User: The target is an archaeal PRC-barrel domain-containing protein.

Target sequence: MTESYEIQELIQRDVYVGDKRVGIVIGERFHPRDEFVRSMRIKVEDGVASEFMRKPADYAPLPKELVHSIRPDGCIKLSKSMRELQRRWRNTVRISEELYAPDELLDRAVLDNDGMDIGNVVDLIKVKRTYKGLLIKPHFMVRSRHNLPEHIVVPCGQLGRTTARLDEVILKCSFSRLVTLPSYLKLNGLGE

Starting minibinder: PPLWQVVLLDGPEPSVEARGEPSPAAALRALRAKVARYNASTGDEVGYTVRPLPDREVDVLDRDGRRVFRFRIELDERPRR

Predicted structure:
């Protein structure tokens, strides 16, 4: 039976799947599109990151619904298997040292490295089981000034960081540089 | 209750730029917020302003007062997710 917990009760607790410590809860993760999705921010064990992720990251999301109970020793017991956790963390987008579930990125604002607000994430682009880009609806001002279609794709490799509240994604480069990159041109059907 | 949306009228086809708003005033505020965020992100270099018009139309003006965009605030009749 899964108990109902507030995430504040879970902060600083070690997280276990069976006998294996997979990390520690260090905070909350905000989801701007779906207020019902509540996720913990997990600082992941180095060995677990290497085993469970395509490219190891320091932080990963864990929905609080996966908490089965708090053990007598104060540690969190998850309701899911190691395989299920691995699958979940491999189905993510990596931005710097943080993994994001696909739905955590929807509706986030996308800013270039100079702080220009480009638009909002409307979908993710997956190629051969790997997320390659974010589908963005640029703001009408941006579309007008840069002669853009209604949607553009930003390569995942150009995602540099998020803000502390996780409501923005900030690119590694300026918008003017982004639109010249081979990865951008390819994903937007503009390359040869 | 009915919801409201903001539709860009410039271009070959109408483009919904804000939707699901509870009133025409809320729809206008959503448009103002989007313009304000863009102005701030460009260091106020472009300086767009919002000018409401009769019949639930809205212009966005450049720094010289020229109309660069025109919108209509209308009922949001599209299905929701």
């Amino acid at each position: 039976m899964t108990e109902s917990y507030e995430i504040q009760e879970l902060i600083q607790r070690d997280v276990y799947v069976g006998d294996k410590r997979v990390g520690i809860v260090i905070g909350e993760r905000f989801h701007p599109r779906d207020e019902f999705v509540r996720s913990m921010r997990i600082k992941v064990e180095d060995g677990v990151a290497s085993e469970f992720m395509r490219k190891p990251a320091d932080y990963a999301p864990l929905p609080k619904e996966l908490v089965h109970s708090i053990r007598p020793d104060g540690c969190i017991k998850l309701s899911k298997s190691m395989r299920e956790l691995q699958r979940r963390w491999r189905n993510t987008v990596r931005i710097s040292e943080e993994l994001y579930a696909p739905d955590e990125l929807l509706d986030r604002a996308v800013l270039d490295n100079d702080g220009m607000d480009i638009g909002n994430v409307v979908d993710l682009i997956k190629v051969k089981r790997t997320y390659k880009g974010l589908l963005i609806k640029p703001h009408f001002m941006v579309r007008s000034r840069h002669n853009l279609p209604e949607h553009i794709v930003v390569p995942c490799g150009q995602l540099g960081r998020t803000t502390a509240r996780l409501d923005e994604v900030i690119l590694k480069c300026s918008f003017s540089r982004l639109v010249t990159l081979p990865s951008y041109l390819k994903l937007n059907g503009l390359g040869e | 209750p009915p919801l409201w949306q903001v539709v860009l009228l410039d271009g070959p086809e109408p483009s919904v730029e804000a939707r699901g708003e509870p009133s025409p005033a809320a729809a206008l505020r959503a448009l103002r917020a989007k313009v304000a965020r863009y102005n701030a992100s460009t260091g106020d270099e472009v300086g767009y302003t919002v000018r409401p018009l009769p019949d639930r139309e809205v212009d966005v003006l450049d720094r010289d007062g020229r109309r660069v965009f025109r919108f209509r605030i209308e009922l949001d009749e599209r299905p929701r997710r």

None of these binders has been made or assayed, so all structures and binding effects are predictions. What does E17K+L31I do to the starting binder?

Advisor: This candidate is predicted to bind much more weakly. In the starting design, binder Glu17 and Leu31 rest against target Phe140, and Glu17 forms a salt bridge with target Arg143. Lysine could repel that arginine, but the candidate has no reliable placement to check this against. The starting design remains the template, the best design so far, on which the next replacements are made.

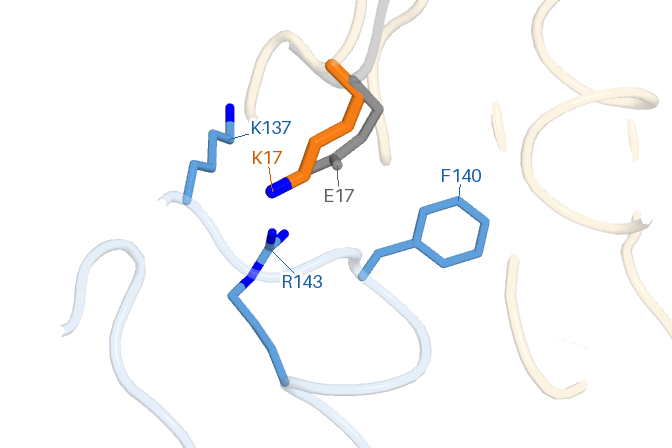
E17K is overlaid on the template near target Lys137, Phe140 and Arg143, with the old side chain gray, the new one orange and target residues blue. Here and below, any dashes link polar atoms that lie close in one sampled model; the discussion ignores those that don't recur across predictions.

User: What about E17L+F71Y?

Advisor: The modelled interaction gets much weaker, so neither replacement is kept. Leucine cannot make the salt bridge to target Arg143, and tyrosine adds a hydroxyl where binder Phe71 meets target Phe140. With the new arrangement uncertain, either could contribute.

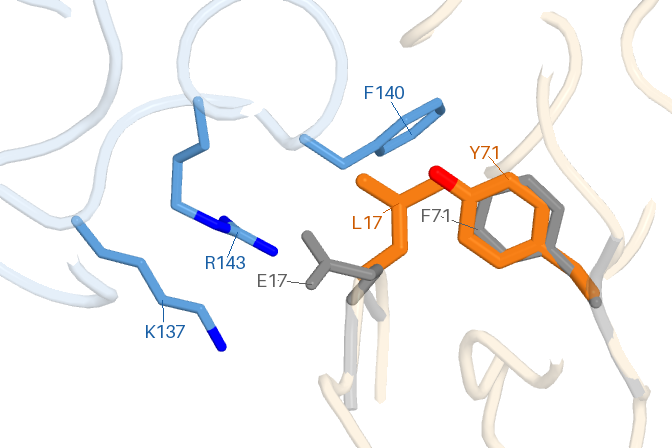
E17L+F71Y is overlaid near target Lys137, Phe140 and Arg143.

User: And L8N+F71Y?

Advisor: It is predicted to bind more tightly and becomes the template. Binder Leu8 only grazes target Phe140 and Arg143, whereas Asn8 lies against Phe140. Binder Tyr71 gives up that ring and just brushes target Met141.

The binder also shifts. Its Asp10 reaches target Phe140, while its Val16 loses a backbone hydrogen bond to target Lys137. Binder Glu17 trades its salt bridge and Phe140 packing for contact with target His139 and a hydrogen bond to the Phe140 backbone. Neither replacement can be credited alone, but Tyr71 is evidently tolerable here.

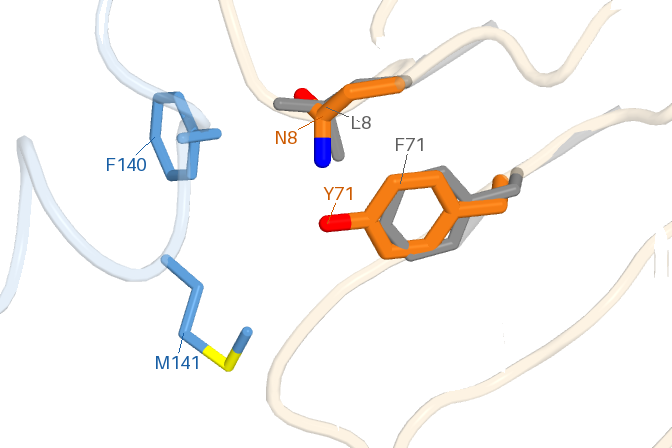
L8N+F71Y appears beside target Phe140 and Met141, with the old binder overlaid on the new pose.

User: How does E17F+D62L fare?

Advisor: Predicted binding is far weaker, with no dependable placement, and the template stays. Binder Asp62 has no lasting target contact, so suspicion falls on binder Glu17, whose hydrogen bond to the target Phe140 backbone a phenyl ring cannot reproduce.

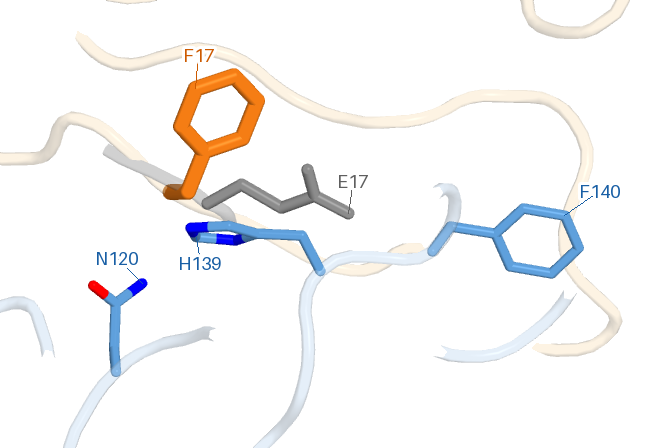
E17F is overlaid near target Asn120, His139 and Phe140.

User: What happens with R37Y+F69W?

Advisor: The modelled interaction weakens sharply, and both are dropped. Arg37 on the binder's helix pairs with target Asp117 and Glu168, using a charge that tyrosine lacks. Tryptophan may also be too bulky where binder Phe69 meets target Phe140 and Met141, though the new contacts are unresolved.

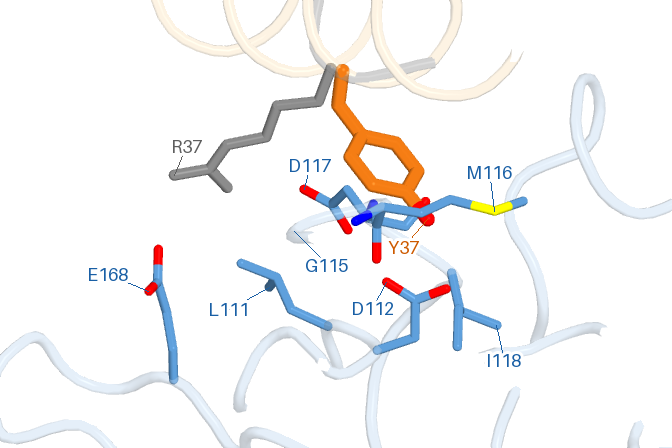
R37Y is overlaid near target Met116, Asp117 and Glu168.

User: And K34L+R37F?

Advisor: This pair is predicted to bind much more weakly, leaving the template unchanged. Binder Lys34 and Arg37 both form salt bridges with target Asp117, and Lys34 hydrogen-bonds to target His139. No clear complex emerges, plausibly because greasy side chains suit this polar patch poorly.

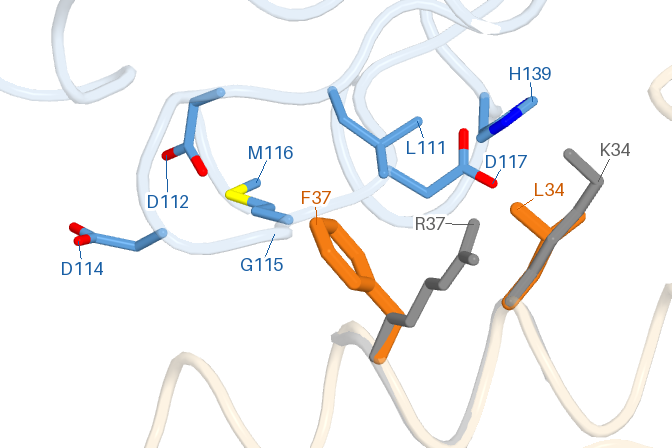
K34L+R37F is overlaid near target Asp114, Asp117 and His139.

User: What does S15D+Y38Q do?

Advisor: It makes the modelled interaction far weaker and is set aside. In the template, binder Ser15 hydrogen-bonds to target Lys137. Binder Tyr38 nestles among target Met116, Met141, Val142, Arg145 and His146, hydrogen-bonding to the last. Glutamine probably cannot fill that space as a ring does, but the candidate's geometry is uncertain.

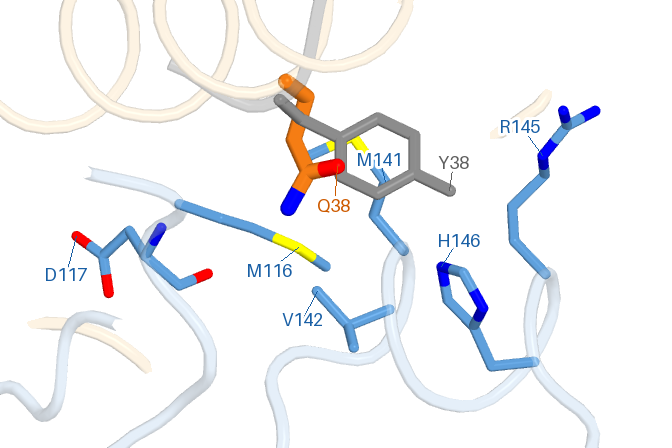
Y38Q is overlaid near target Met116, Met141, Val142, Arg145 and His146.

User: How about D10V+R37H?

Advisor: Much weaker binding is predicted, with no settled pose, so the template holds. Histidine is shorter than arginine and mostly neutral, making it a doubtful partner for target Asp117 and Glu168. Valine may also disturb the binder loop where Asp10 touches target Phe140.

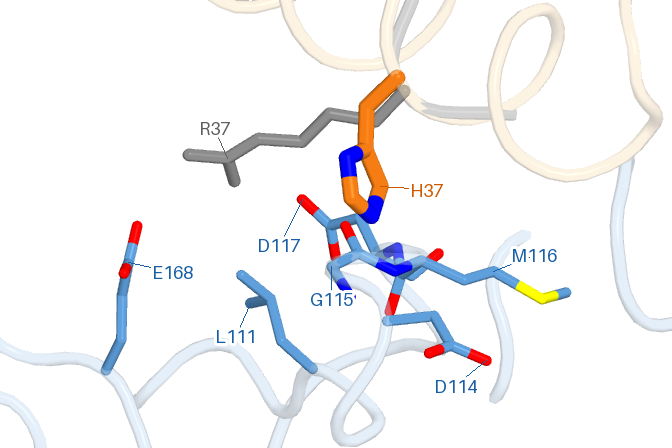
R37H is overlaid near target Gly115, Asp117 and Glu168.

User: And N8L+R66E?

Advisor: The candidate is predicted to bind far more weakly and is not kept. It removes binder Asn8 from beside target Phe140 and reverses the charge of binder Arg66, a loop residue with no persistent target contact. This hints that asparagine suits position 8, although the charge change could matter and the new complex is unreliable.

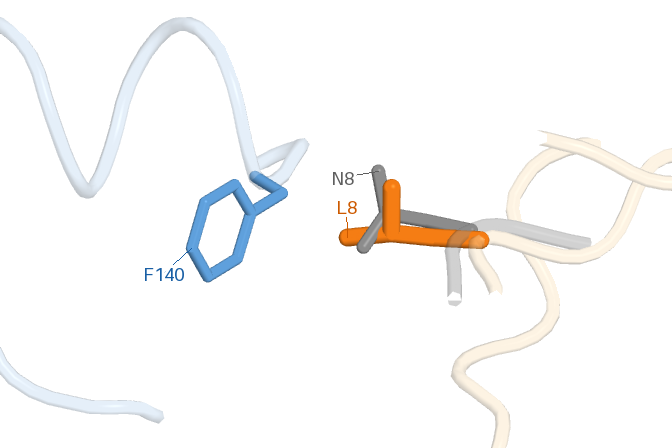
N8L is overlaid beside target Phe140.

User: What comes of S15T+Y71F?

Advisor: The modelled interaction gets much weaker, and the template stands. Threonine retains a hydroxyl that could bond to target Lys137 as binder Ser15 does, and binder Tyr71 hardly reaches target Met141. These contacts do not explain why the candidate loses a definite placement.

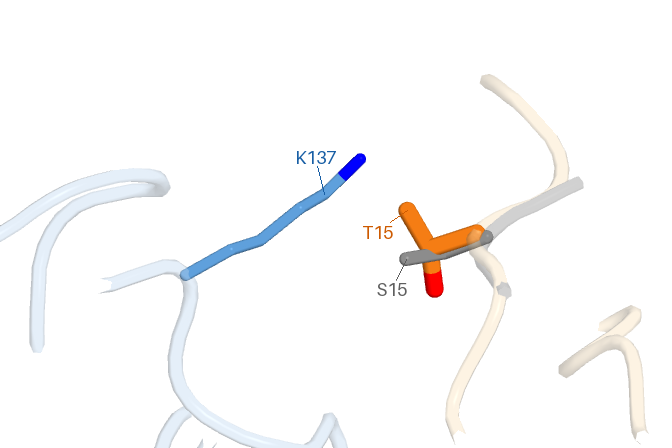
S15T is overlaid beside target Lys137.

User: What about D10R+A18K?

Advisor: Predicted binding weakens greatly, so neither carries forward. Binder Asp10 leans on target Phe140, and binder Ala18 skims target Asn120. Long, positive side chains may fit these spots poorly, but there is no trustworthy pose to confirm it.

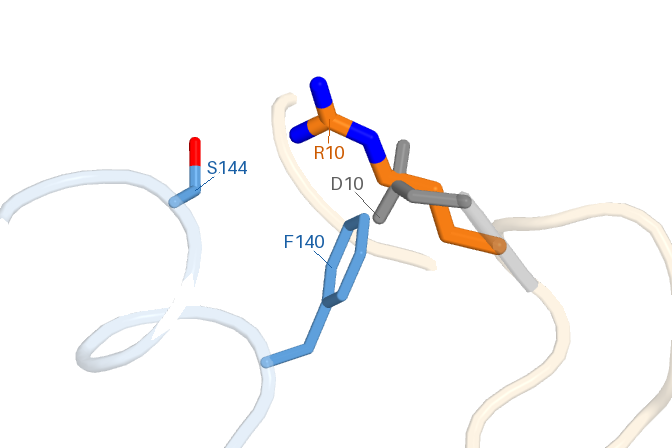
D10R is shown with target Phe140 and Ser144.

User: And R37V+F69H?

Advisor: It is predicted to bind much more weakly and is discarded. Valine cannot form binder Arg37's salt bridges, and histidine brings polarity where binder Phe69 covers target Phe140 and Met141. Either might explain why the binder finds no clear position.

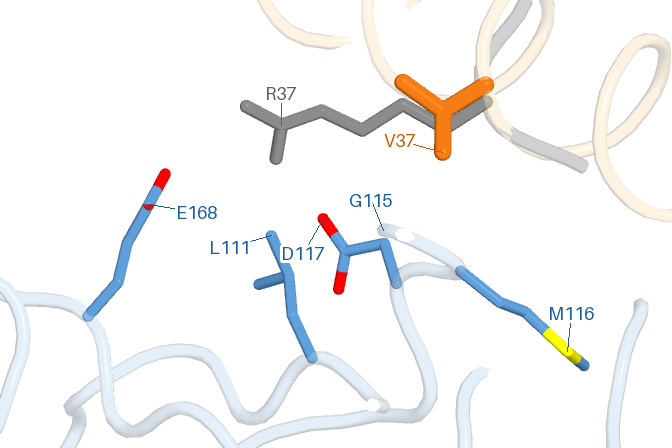
R37V is overlaid near target Gly115, Asp117 and Glu168.

User: How does A18N+Y38F do?

Advisor: The modelled interaction gets much stronger, making this the template. Binder Phe38 keeps the ring's contacts with target Met141, Val142 and Arg145, while giving up Met116 and His146, hydrogen bond included. Binder Asn18 grazes target Asp117, where alanine grazes Asn120.

Elsewhere, binder Thr42 now meets target Arg145. Binder Lys34 rests against target Asp117 but loses that salt bridge and its hydrogen bond to target His139. Binder Arg37 gains contact with target Gly115 and loses its bridge to Glu168. Shedding the hydroxyl may let the ring sit more comfortably on a largely nonpolar surface, but the replacements' effects cannot be separated.

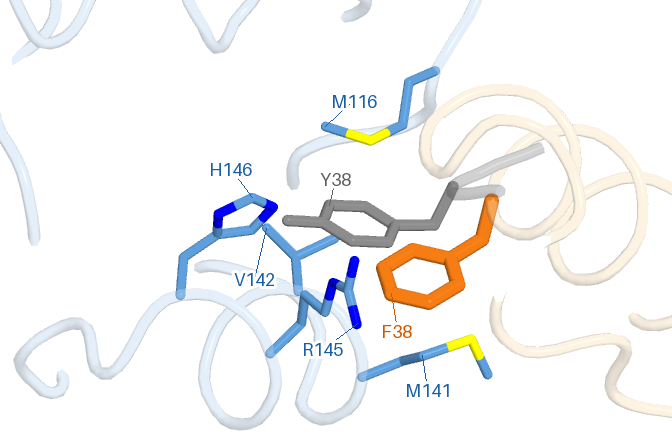
Y38F is shown with target Met116, Met141, Val142, Arg145 and His146.

User: What happens with F38V+F69R?

Advisor: Far weaker binding is predicted, and the template is retained. Both binder rings lie against target Met141. Shrinking one and replacing the other with a charged group probably dismantles that hydrophobic cluster, though the resulting arrangement is unclear.

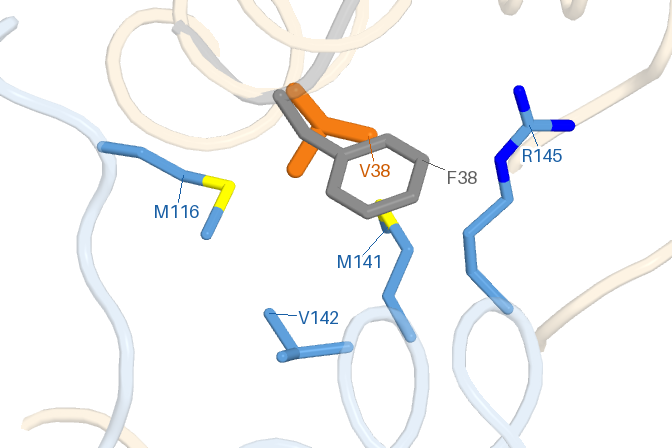
F38V is overlaid near target Met141, Val142 and Arg145.

User: And F38V+R81K?

Advisor: This candidate is predicted to bind much more weakly and is dropped. The binder sits differently, with its Val38 against target Val127 instead of Met141, Val142 and Arg145. Binder position 81 makes no stable target contact before or after, so losing the ring is the likelier cause.

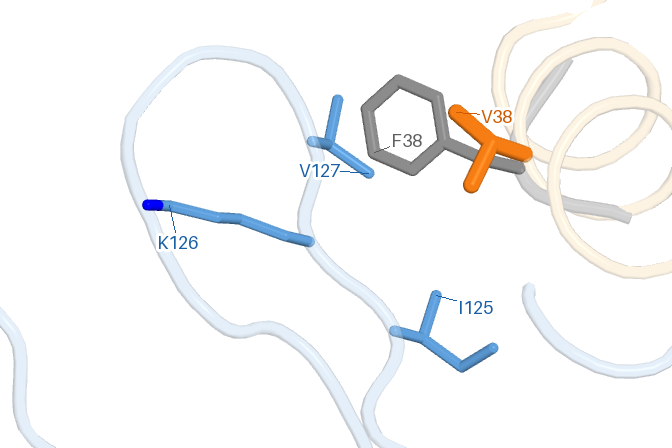
F38V appears near target Ile125, Lys126 and Val127, with the old binder overlaid on the new pose.

User: What does E17V+Y48M do?

Advisor: The modelled interaction becomes far weaker, with no credible placement, so the template stays. Valine cannot supply binder Glu17's hydrogen bond to the target Phe140 backbone, and methionine removes the ring that binder Tyr48 sets against target Met141. Both losses may count.

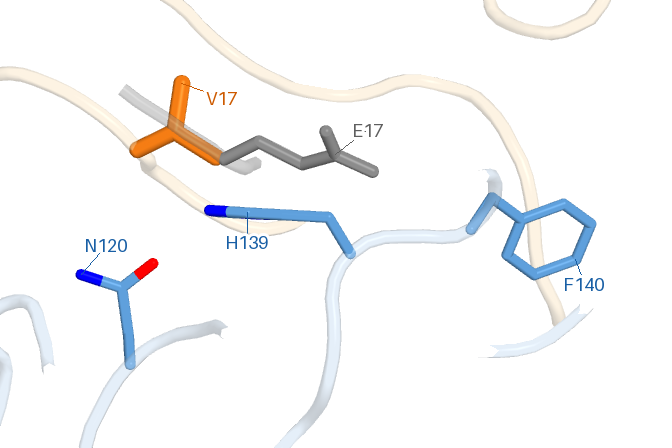
E17V is shown with target Asn120, His139 and Phe140.

User: Which design comes out best, and what does this target want?

Advisor: The best carries L8N+A18N+Y38F+F71Y and is predicted to bind much more tightly than the start, with a confidently modelled interface.

Final sequence: PPLWQVVNLDGPEPSVENRGEPSPAAALRALRAKVARFNASTGDEVGYTVRPLPDREVDVLDRDGRRVFRYRIELDERPRR

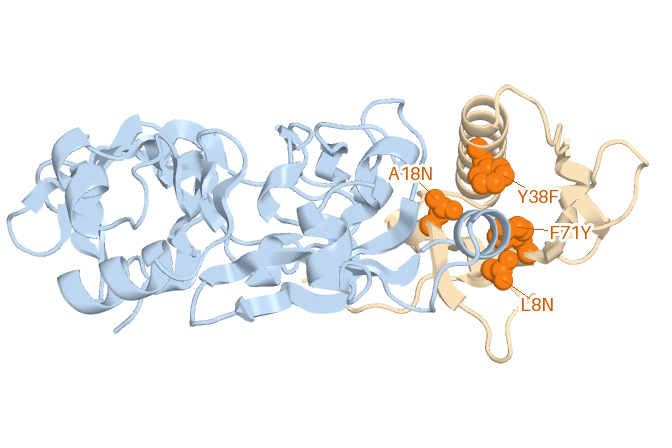
The whole final complex shows the target in pale blue, the binder in pale orange and the side chains of L8N+A18N+Y38F+F71Y as orange spheres.

The predictions favor aromatic side chains against the target helix that carries Phe140 and Met141. Binder Phe38 covers target Met141, Val142 and Arg145, while binder Tyr48 and Phe69 also meet Met141. Target Phe140 lies against binder Phe69 and the small, polar Asn8 and Asp10.

Around this core, they favor polar binder residues: Ser15 bonding to target Lys137, Glu17 to the target Phe140 backbone, and long, positive Lys34 and Arg37 near target Asp117 and Gly115. Binder Glu45 and Arg78 add salt bridges to target Arg145 and Asp107, though no candidate probes them.

The predictions disfavor candidates that replace binder Glu17, Arg37 or Phe69, or remove the ring at position 38. Since replacements always come in pairs, these preferences are inferred from recurring patterns.